Student: The target is bacterial sirohydrochlorin cobaltochelatase.

Target sequence: MKKRFAAFLAAALMGTMILSGCGSSKEETKAAETTAETATETKVDETKAAEGTTGGATEKVIMVVSFGTSYNDSREATIGAIETAIADAYPEYEVRRAFTSQMIIDKLKERDGLEIDNVEEALDRAVADGVKTLVVQPTHLMDGYEYTDLADALKAYEDKFEQVVLATPLLTSDEDFDAVAKAIAEETASYDDGETAICFMGHGTEADSNGIYAKLQEKMTAAGYENYYIGTVEAEPTLEDLLTAIKEKGVYTKVVLEPLMVVAGDHANNDMAGDEDDSWKSQFEAEGYEVECILKGLGELPAIQDIYVAHTQAAIDSLAK

Starting minibinder: DDEDNEEEIFLRVFERILEEFLEKLEEFFENDGPEEELIEIVEDFIKKFEKLLREFFYGEDYQ

In silico complex, binder last:
């Protein structure tokens, strides 16, 4: 199946090159492992954000924008927890959900009957509802492709609201890095026994923002969290980089794996904790380590939710009075 | 495992992106829009298609 998709992708890339007027060979695609989870029967509760009509003008909205996940339990525990924390902090605002992944939106509609707006649909609905003040809080980790795309989408809507402001992603300021380093270290403190390497698996990106992983590693080391290793699935630092560093230190018998991702979705369940030979779990086990996987997204952590609330507050503070 | 279902979702999302593109083109020609608007319509289609490809190959947690 994945090989047939690779052939379709090669044809689609050739079509894109024709449209752009550029001819170049394209790299082969990595076989992506996908997991469909059976939806829980909570879909009705989650469709409230996709309900169209409010019946009147809604003056103030906070639009929380996430990539999304098809993993129901993780979505509720992470994205839902962030949305709830923001709603509780700002009772004068109506909190709304948008996802940036059309594939996840469509999967949730087909599988579970959930209705979730994409960014353009959420913006159009806010205009139609007469929203005057729009605050947009991304749940994205960094200023990468997803954040840039969101910022660009908002440019077309700047004149359609009295005020619109875009908050920053999770890892923006030095203070954000310090707070995230503290949050993940405290959450895993019981594992930090001097013989356990604690590894966080981020996604990684081709964008210039991939430097946040090295910066977070520097912050953790500087704070005295010496048994923590930050790596990525798709970029640097690689799993091979982590294996090299962990073996070179030579003090560990155990490895703990946790995602450095807002949700614990497909990558956490497959690339990190999966049973295939190329999972992080399997590769550390093949090197002789005892491995424990923690399938929790960052959004489950109250300290992380507080950072998003602080970013939302900064965005609200920037509004004209 | 939903590999066939993901292929179907990908194709439906692509079809929707293509239909939106064609509708914008039709409106552009009906309104005799400026050339810069046409460039924006084409660039929007390419951007959405590239995003769809990244989602399909890198999975649900792509940032």

All structures and binding outcomes here are predicted rather than measured.

The first variant changes binder aspartate 1 to histidine and asparagine 5 to lysine. Asp1 has no lasting contact, and Asn5 grazes target Glu110. Does this make a weaker binder?

Tutor: No, predicted binding is about the same. Lys5 gains a salt bridge to target Glu110, apparently worth little, while His1 stays free. The starting design remains the baseline.

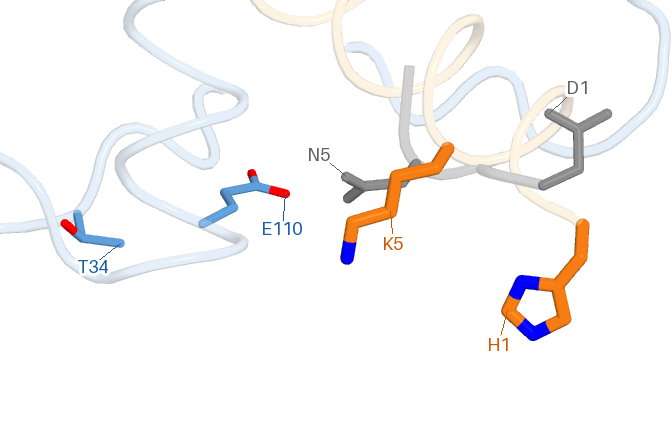
Asparagine 5 to lysine and aspartate 1 to histidine, with old side chains gray, new ones orange, and target Thr34 and Glu110 blue. Dashes in these pictures mark polar contacts in a single prediction; a bond that most other predictions lack is treated as absent in the text.

Student: Binder Lys47 forms salt bridges with target Asp149 and Asp152, while binder Phe57 has no regular partner. True or false: lysine 47 to tyrosine with phenylalanine 57 to isoleucine costs binding.

Tutor: True, predicted binding falls, so both are dropped. Tyr47 only brushes target Asp149, and Ile57 engages nothing. Removing a positive charge beside acidic residues is the likely cause, though neither mutation is tested alone.

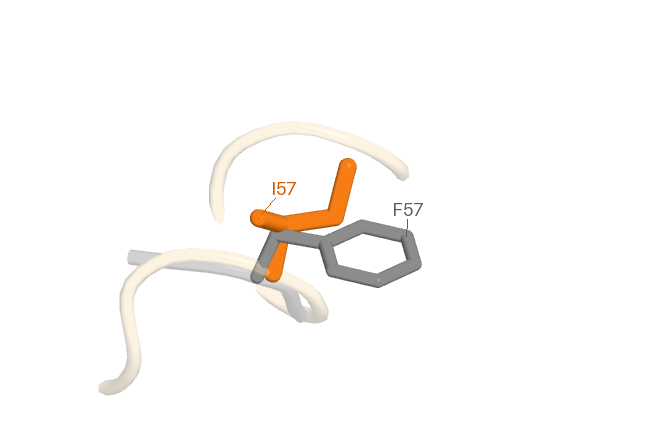
Phenylalanine 57 to isoleucine, with the old binder laid onto the new pose and no target residue near enough to draw.

Student: Binder Arg16 lies against target Gln102 and pairs with its Asp106; binder Leu53 holds no contact. Do arginine 16 to valine and leucine 53 to isoleucine make the association less stable?

Tutor: No, modelled stability is similar, and the baseline stays. Val16 loses the arginine's contacts, while Ile53 meets target Ala6, possibly offsetting the loss.

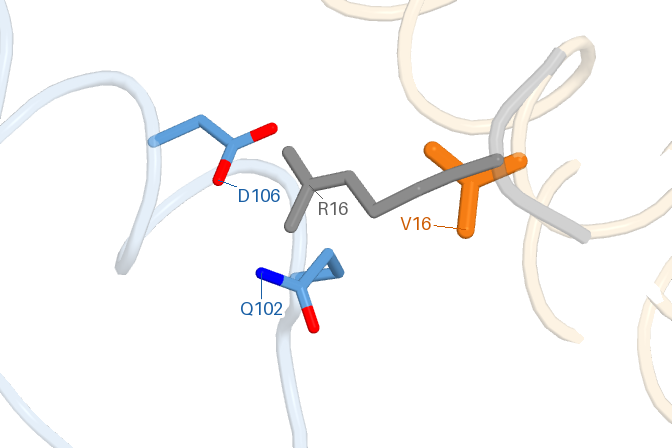
Arginine 16 to valine, with target Gln102 and Asp106.

Student: Binder Glu7 and Gln63 rest on target Phe5 and Leu141, respectively. What is expected from glutamate 7 to leucine with glutamine 63 to glutamate?

Tutor: Binding is likely comparable to the baseline, so neither is kept. Both new residues make only glancing contacts, and binder Asp61 loses its hydrogen bonds to the target backbone, suggesting those are dispensable.

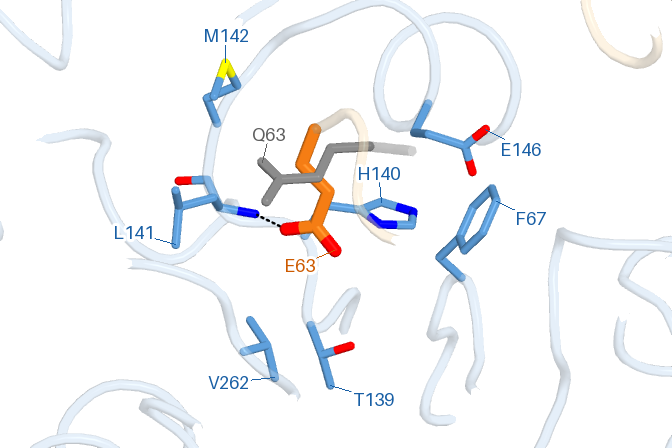
Glutamine 63 to glutamate, with target residues including Phe67, His140 and Leu141.

Student: Binder Ile9 touches target Met103 and Lys107; binder Glu55 touches target Phe67 and hydrogen-bonds to its Ser101. Is isoleucine 9 to valine with glutamate 55 to glutamine worth pursuing?

Tutor: Not for binding, which is predicted to be unchanged. The smaller Val9 keeps only target Met103. Gln55 now hydrogen-bonds to the target's Glu146 and Thr100 backbone, perhaps an even trade of polar partners.

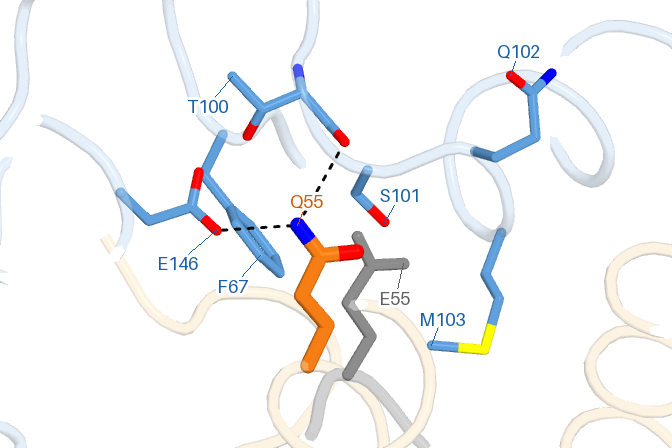
Glutamate 55 to glutamine, with target residues including Phe67, Thr100, Ser101 and Glu146.

Student: My budget covers only variants that improve binding. Does aspartate 1 to serine with glutamate 7 to leucine qualify? Binder Asp1 is free, and Glu7 leans on target Phe5.

Tutor: It doesn't; computed binding is flat. Neither new residue settles against the target, so the contact with its Phe5 seems to contribute little.

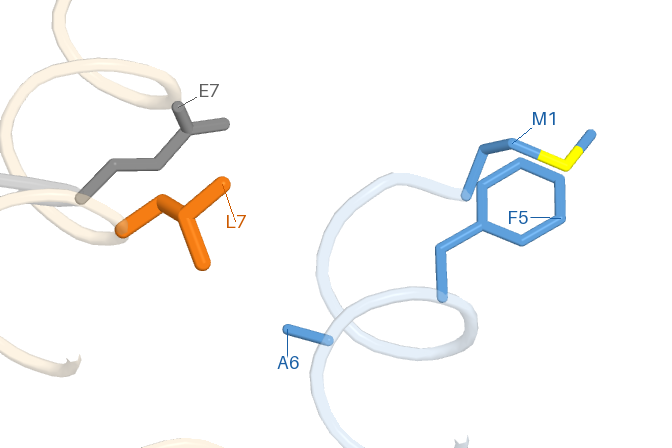
Glutamate 7 to leucine, with target Met1, Phe5 and Ala6.

Student: Binder Glu7 and Phe56 both touch target Phe5, and Phe56 also meets target Met103. Does glutamate 7 to leucine with phenylalanine 56 to tyrosine weaken binding?

Tutor: No, predicted binding holds level, and the baseline stands. Both positions let go of target Phe5, but Tyr56 stays against target Met103, which may be content with either aromatic ring.

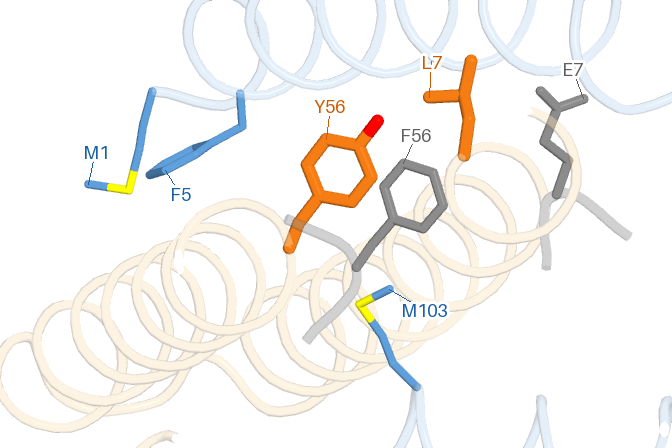
Phenylalanine 56 to tyrosine and glutamate 7 to leucine, with target Met1, Phe5 and Met103.

Student: In the binder's tail, Glu60 hydrogen-bonds to target Ser70, pairs with its Lys107 and touches its Ile104 and Asp266. Binder Asp61 contacts target Met261 and Gly265 and bonds to the target backbone at Asp266 and His267. True or false: glutamate 60 to aspartate with aspartate 61 to glycine costs binding.

Tutor: False; predicted binding rises greatly, and this becomes the baseline. Asp60 hydrogen-bonds to the target's Thr69, Ser70 and Asp266 backbone, and nestles against its Tyr71 and Ile104. Gly61 bonds backbone to backbone with target Gly68, and binder Gln63 gains a hydrogen bond to target Glu146. A shorter acid beside a flexible glycine probably fits these target loops more closely, despite the like charge on Asp266. Neither mutation can be credited alone.

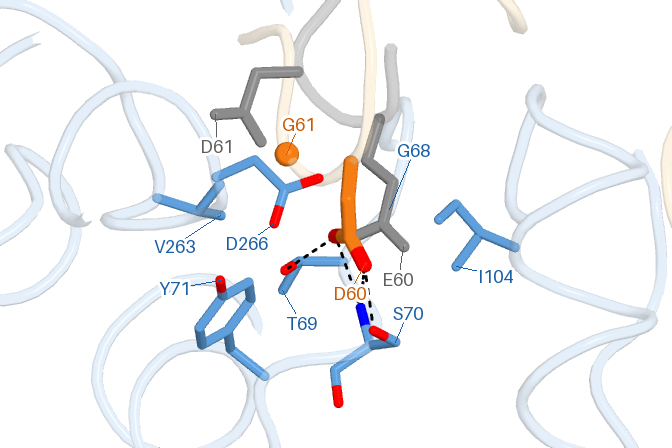
Glutamate 60 to aspartate and aspartate 61 to glycine, with target residues including Gly68, Thr69, Ser70 and Asp266.

Student: Binder Glu8 and Val42, on the first and second helices, lack stable target contacts. Do glutamate 8 to arginine and valine 42 to isoleucine destabilize the association?

Tutor: No, modelled stability is about the same, so neither is adopted. Ile42 remains unengaged. Arg8 forms a salt bridge with target Glu110, but competition from water may limit its value.

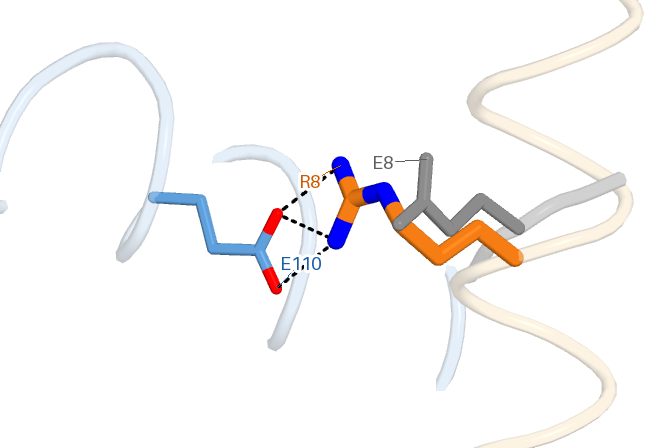
Glutamate 8 to arginine, with target Glu110.

Student: Binder Asn5 skims target Lys107 and Glu110. Binder Tyr58 lies on target His203, and its backbone bonds to target His267. How should asparagine 5 to methionine with tyrosine 58 to arginine compare with the baseline?

Tutor: Expected binding is comparable, and the baseline stays. Met5 skims the same residues. Arg58 keeps the backbone bond and trades target His203 for a salt bridge to target Glu146 and a hydrogen bond to target Thr205, plausibly a balanced exchange.

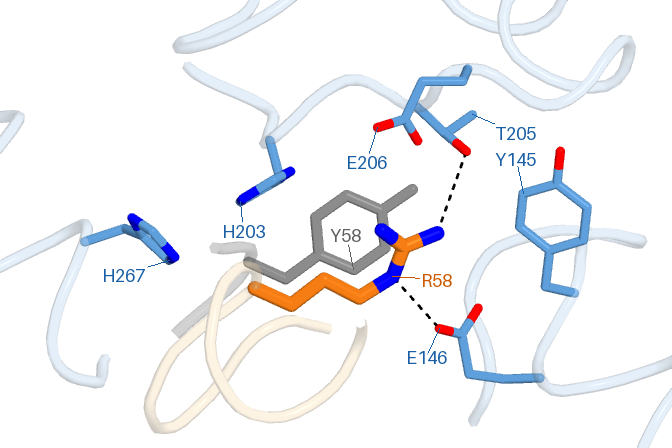
Tyrosine 58 to arginine, with target residues including Glu146, His203, Thr205 and His267.

Student: Binder Arg12 forms a salt bridge with target Glu110, and binder Asp60 bonds to target Thr69, Ser70 and Asp266. Is arginine 12 to methionine with aspartate 60 to alanine worth pursuing?

Tutor: No, it is predicted to bind worse. Met12 loses the salt bridge, Ala60 merely grazes target Phe67 and Ile104, and binder Gly61 loses its bond to target Gly68. Alanine's side chain cannot hydrogen-bond, which probably loosens the tail, though losing arginine may also matter.

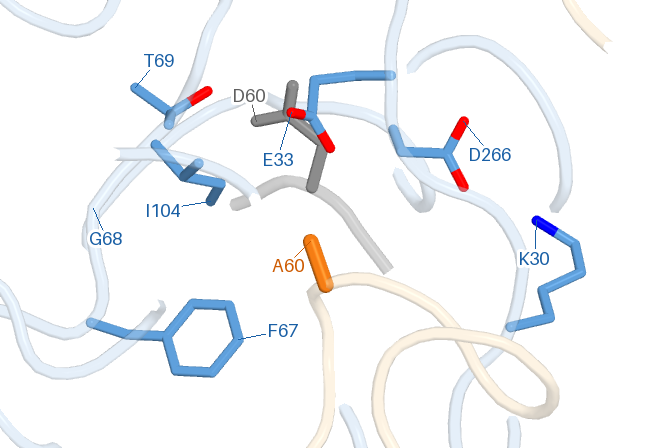
Aspartate 60 to alanine, with target residues including Phe67, Gly68, Thr69 and Ile104.

Student: With those same contacts at stake, does arginine 12 to threonine with aspartate 60 to serine earn a place in my budget?

Tutor: It doesn't; predicted binding drops sharply. Thr12 only brushes target Asp106. Ser60 sits against target Phe67 and Ile104 without the aspartate's hydrogen bonds, and binder Gly61 again loses its backbone bond. A hydroxyl seems no substitute for the carboxylate, although the contacts don't clearly explain why this variant loses more than the alanine one.

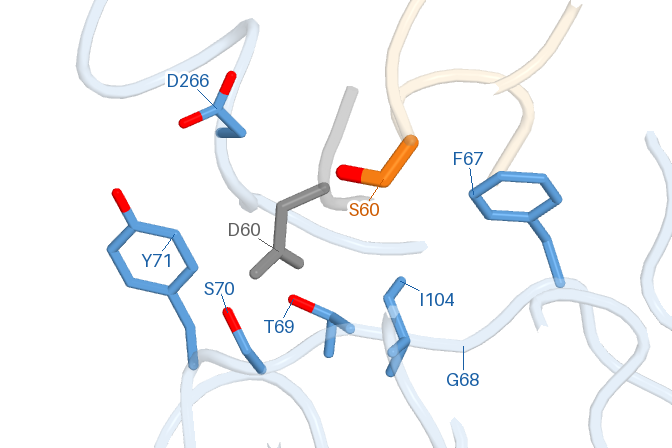
Aspartate 60 to serine, with target residues including Phe67, Thr69, Ser70 and Ile104.

Student: Binder Asn5 lightly touches target Lys107 and Glu110. Binder Glu55 contacts target Phe67 and Ser101 and bonds to the target backbone at Gln102 and Met103. Do asparagine 5 to methionine and glutamate 55 to aspartate make a weaker binder?

Tutor: No, a stronger one is predicted, and it becomes the baseline. Met5 rests against target Glu110, while Asp55 keeps only target Ser101. As the binder shifts, its Glu6 gains a salt bridge to target Lys107 and its Ile9 reaches target Asp106, so the first helix may be better seated. Met5 brings no gain alongside Arg58, which hints at a role for Asp55 without isolating it.

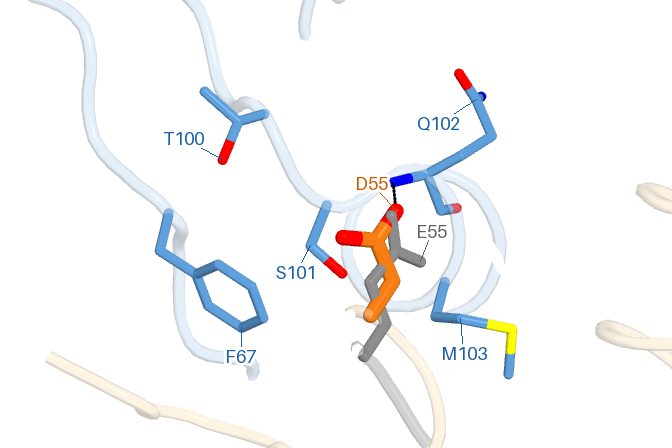
Glutamate 55 to aspartate, with target residues including Phe67, Ser101, Gln102 and Met103.

Student: Binder Glu50 has no settled partner, and binder Gly61 bonds to the backbone of target Gly68. True or false: glutamate 50 to tryptophan with glycine 61 to leucine costs binding.

Tutor: True, the predicted loss is large, so both are discarded. Trp50 finds no partner either. Leu61 meets target His203 and His267 but gives up the backbone bond. A bulky side chain probably disfavors the tail shape that glycine allows, though tryptophan could share the blame.

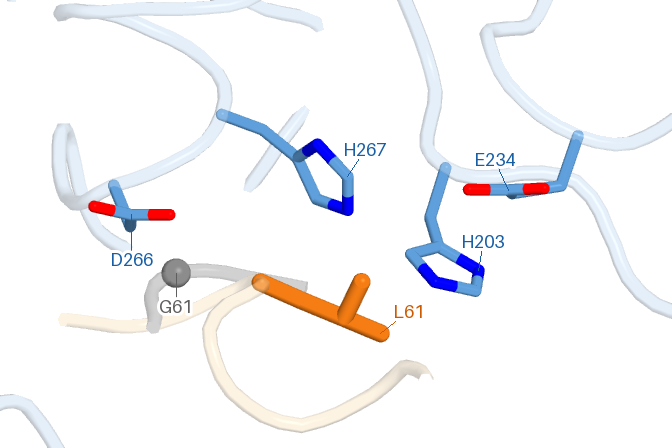
Glycine 61 to leucine, with the old binder laid onto the new pose beside target His203, Glu234, Asp266 and His267.

Student: Binder Glu6 pairs with target Lys2 and Lys107 near the like-charged target Asp266, while binder Glu50 is free. Do glutamate 6 to aspartate and glutamate 50 to glutamine make the association less stable?

Tutor: No, computed stability is about the same, and the baseline stays. Asp6 retains only the salt bridge to target Lys107, and Gln50 remains free. Less repulsion may compensate for the lost bridge.

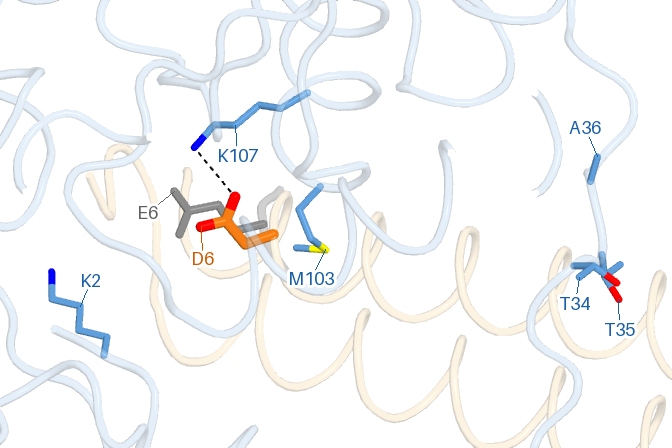
Glutamate 6 to aspartate, with target residues including Lys2, Met103 and Lys107.

Student: Which design is best overall?

Tutor: The one combining asparagine 5 to methionine, glutamate 55 to aspartate, glutamate 60 to aspartate and aspartate 61 to glycine. It is predicted to bind far better than the start.

Final sequence: DDEDMEEEIFLRVFERILEEFLEKLEEFFENDGPEEELIEIVEDFIKKFEKLLRDFFYGDGYQ

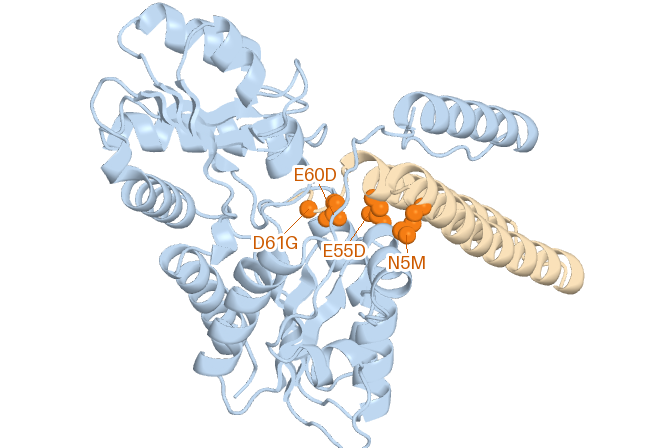
The final complex, with the target pale blue, the binder pale orange and side chains that differ from the start as orange spheres.

Student: What does this target want from a binder?

Tutor: The predictions chiefly favor a tail that hydrogen-bonds to the target loop from Gly68 to Ser70, with a short acid at binder position 60 and glycine at 61. Binder Tyr62 and Gln63 extend that interface to target Phe67, His140 and Glu146.

On the helices, the favored design surrounds target Met103 with the binder's hydrophobic Ile9, Phe10, Leu52 and Phe56, and carries Met5 and Asp55 together. Charges are complementary: binder Glu6 faces target Lys107, while binder Arg12, Arg16 and Arg54 face target Glu110, Asp106 and Asp149. Variants adding further salt bridges bring no consistent gain, and binder positions 1, 7, 16 and 58 tolerate the substitutions tried.

Because the mutations come in pairs, individual blame is uncertain, but the predictions favor avoiding alanine or serine at binder position 60, bulk at 61, and loss of positive charge at 12 or 47.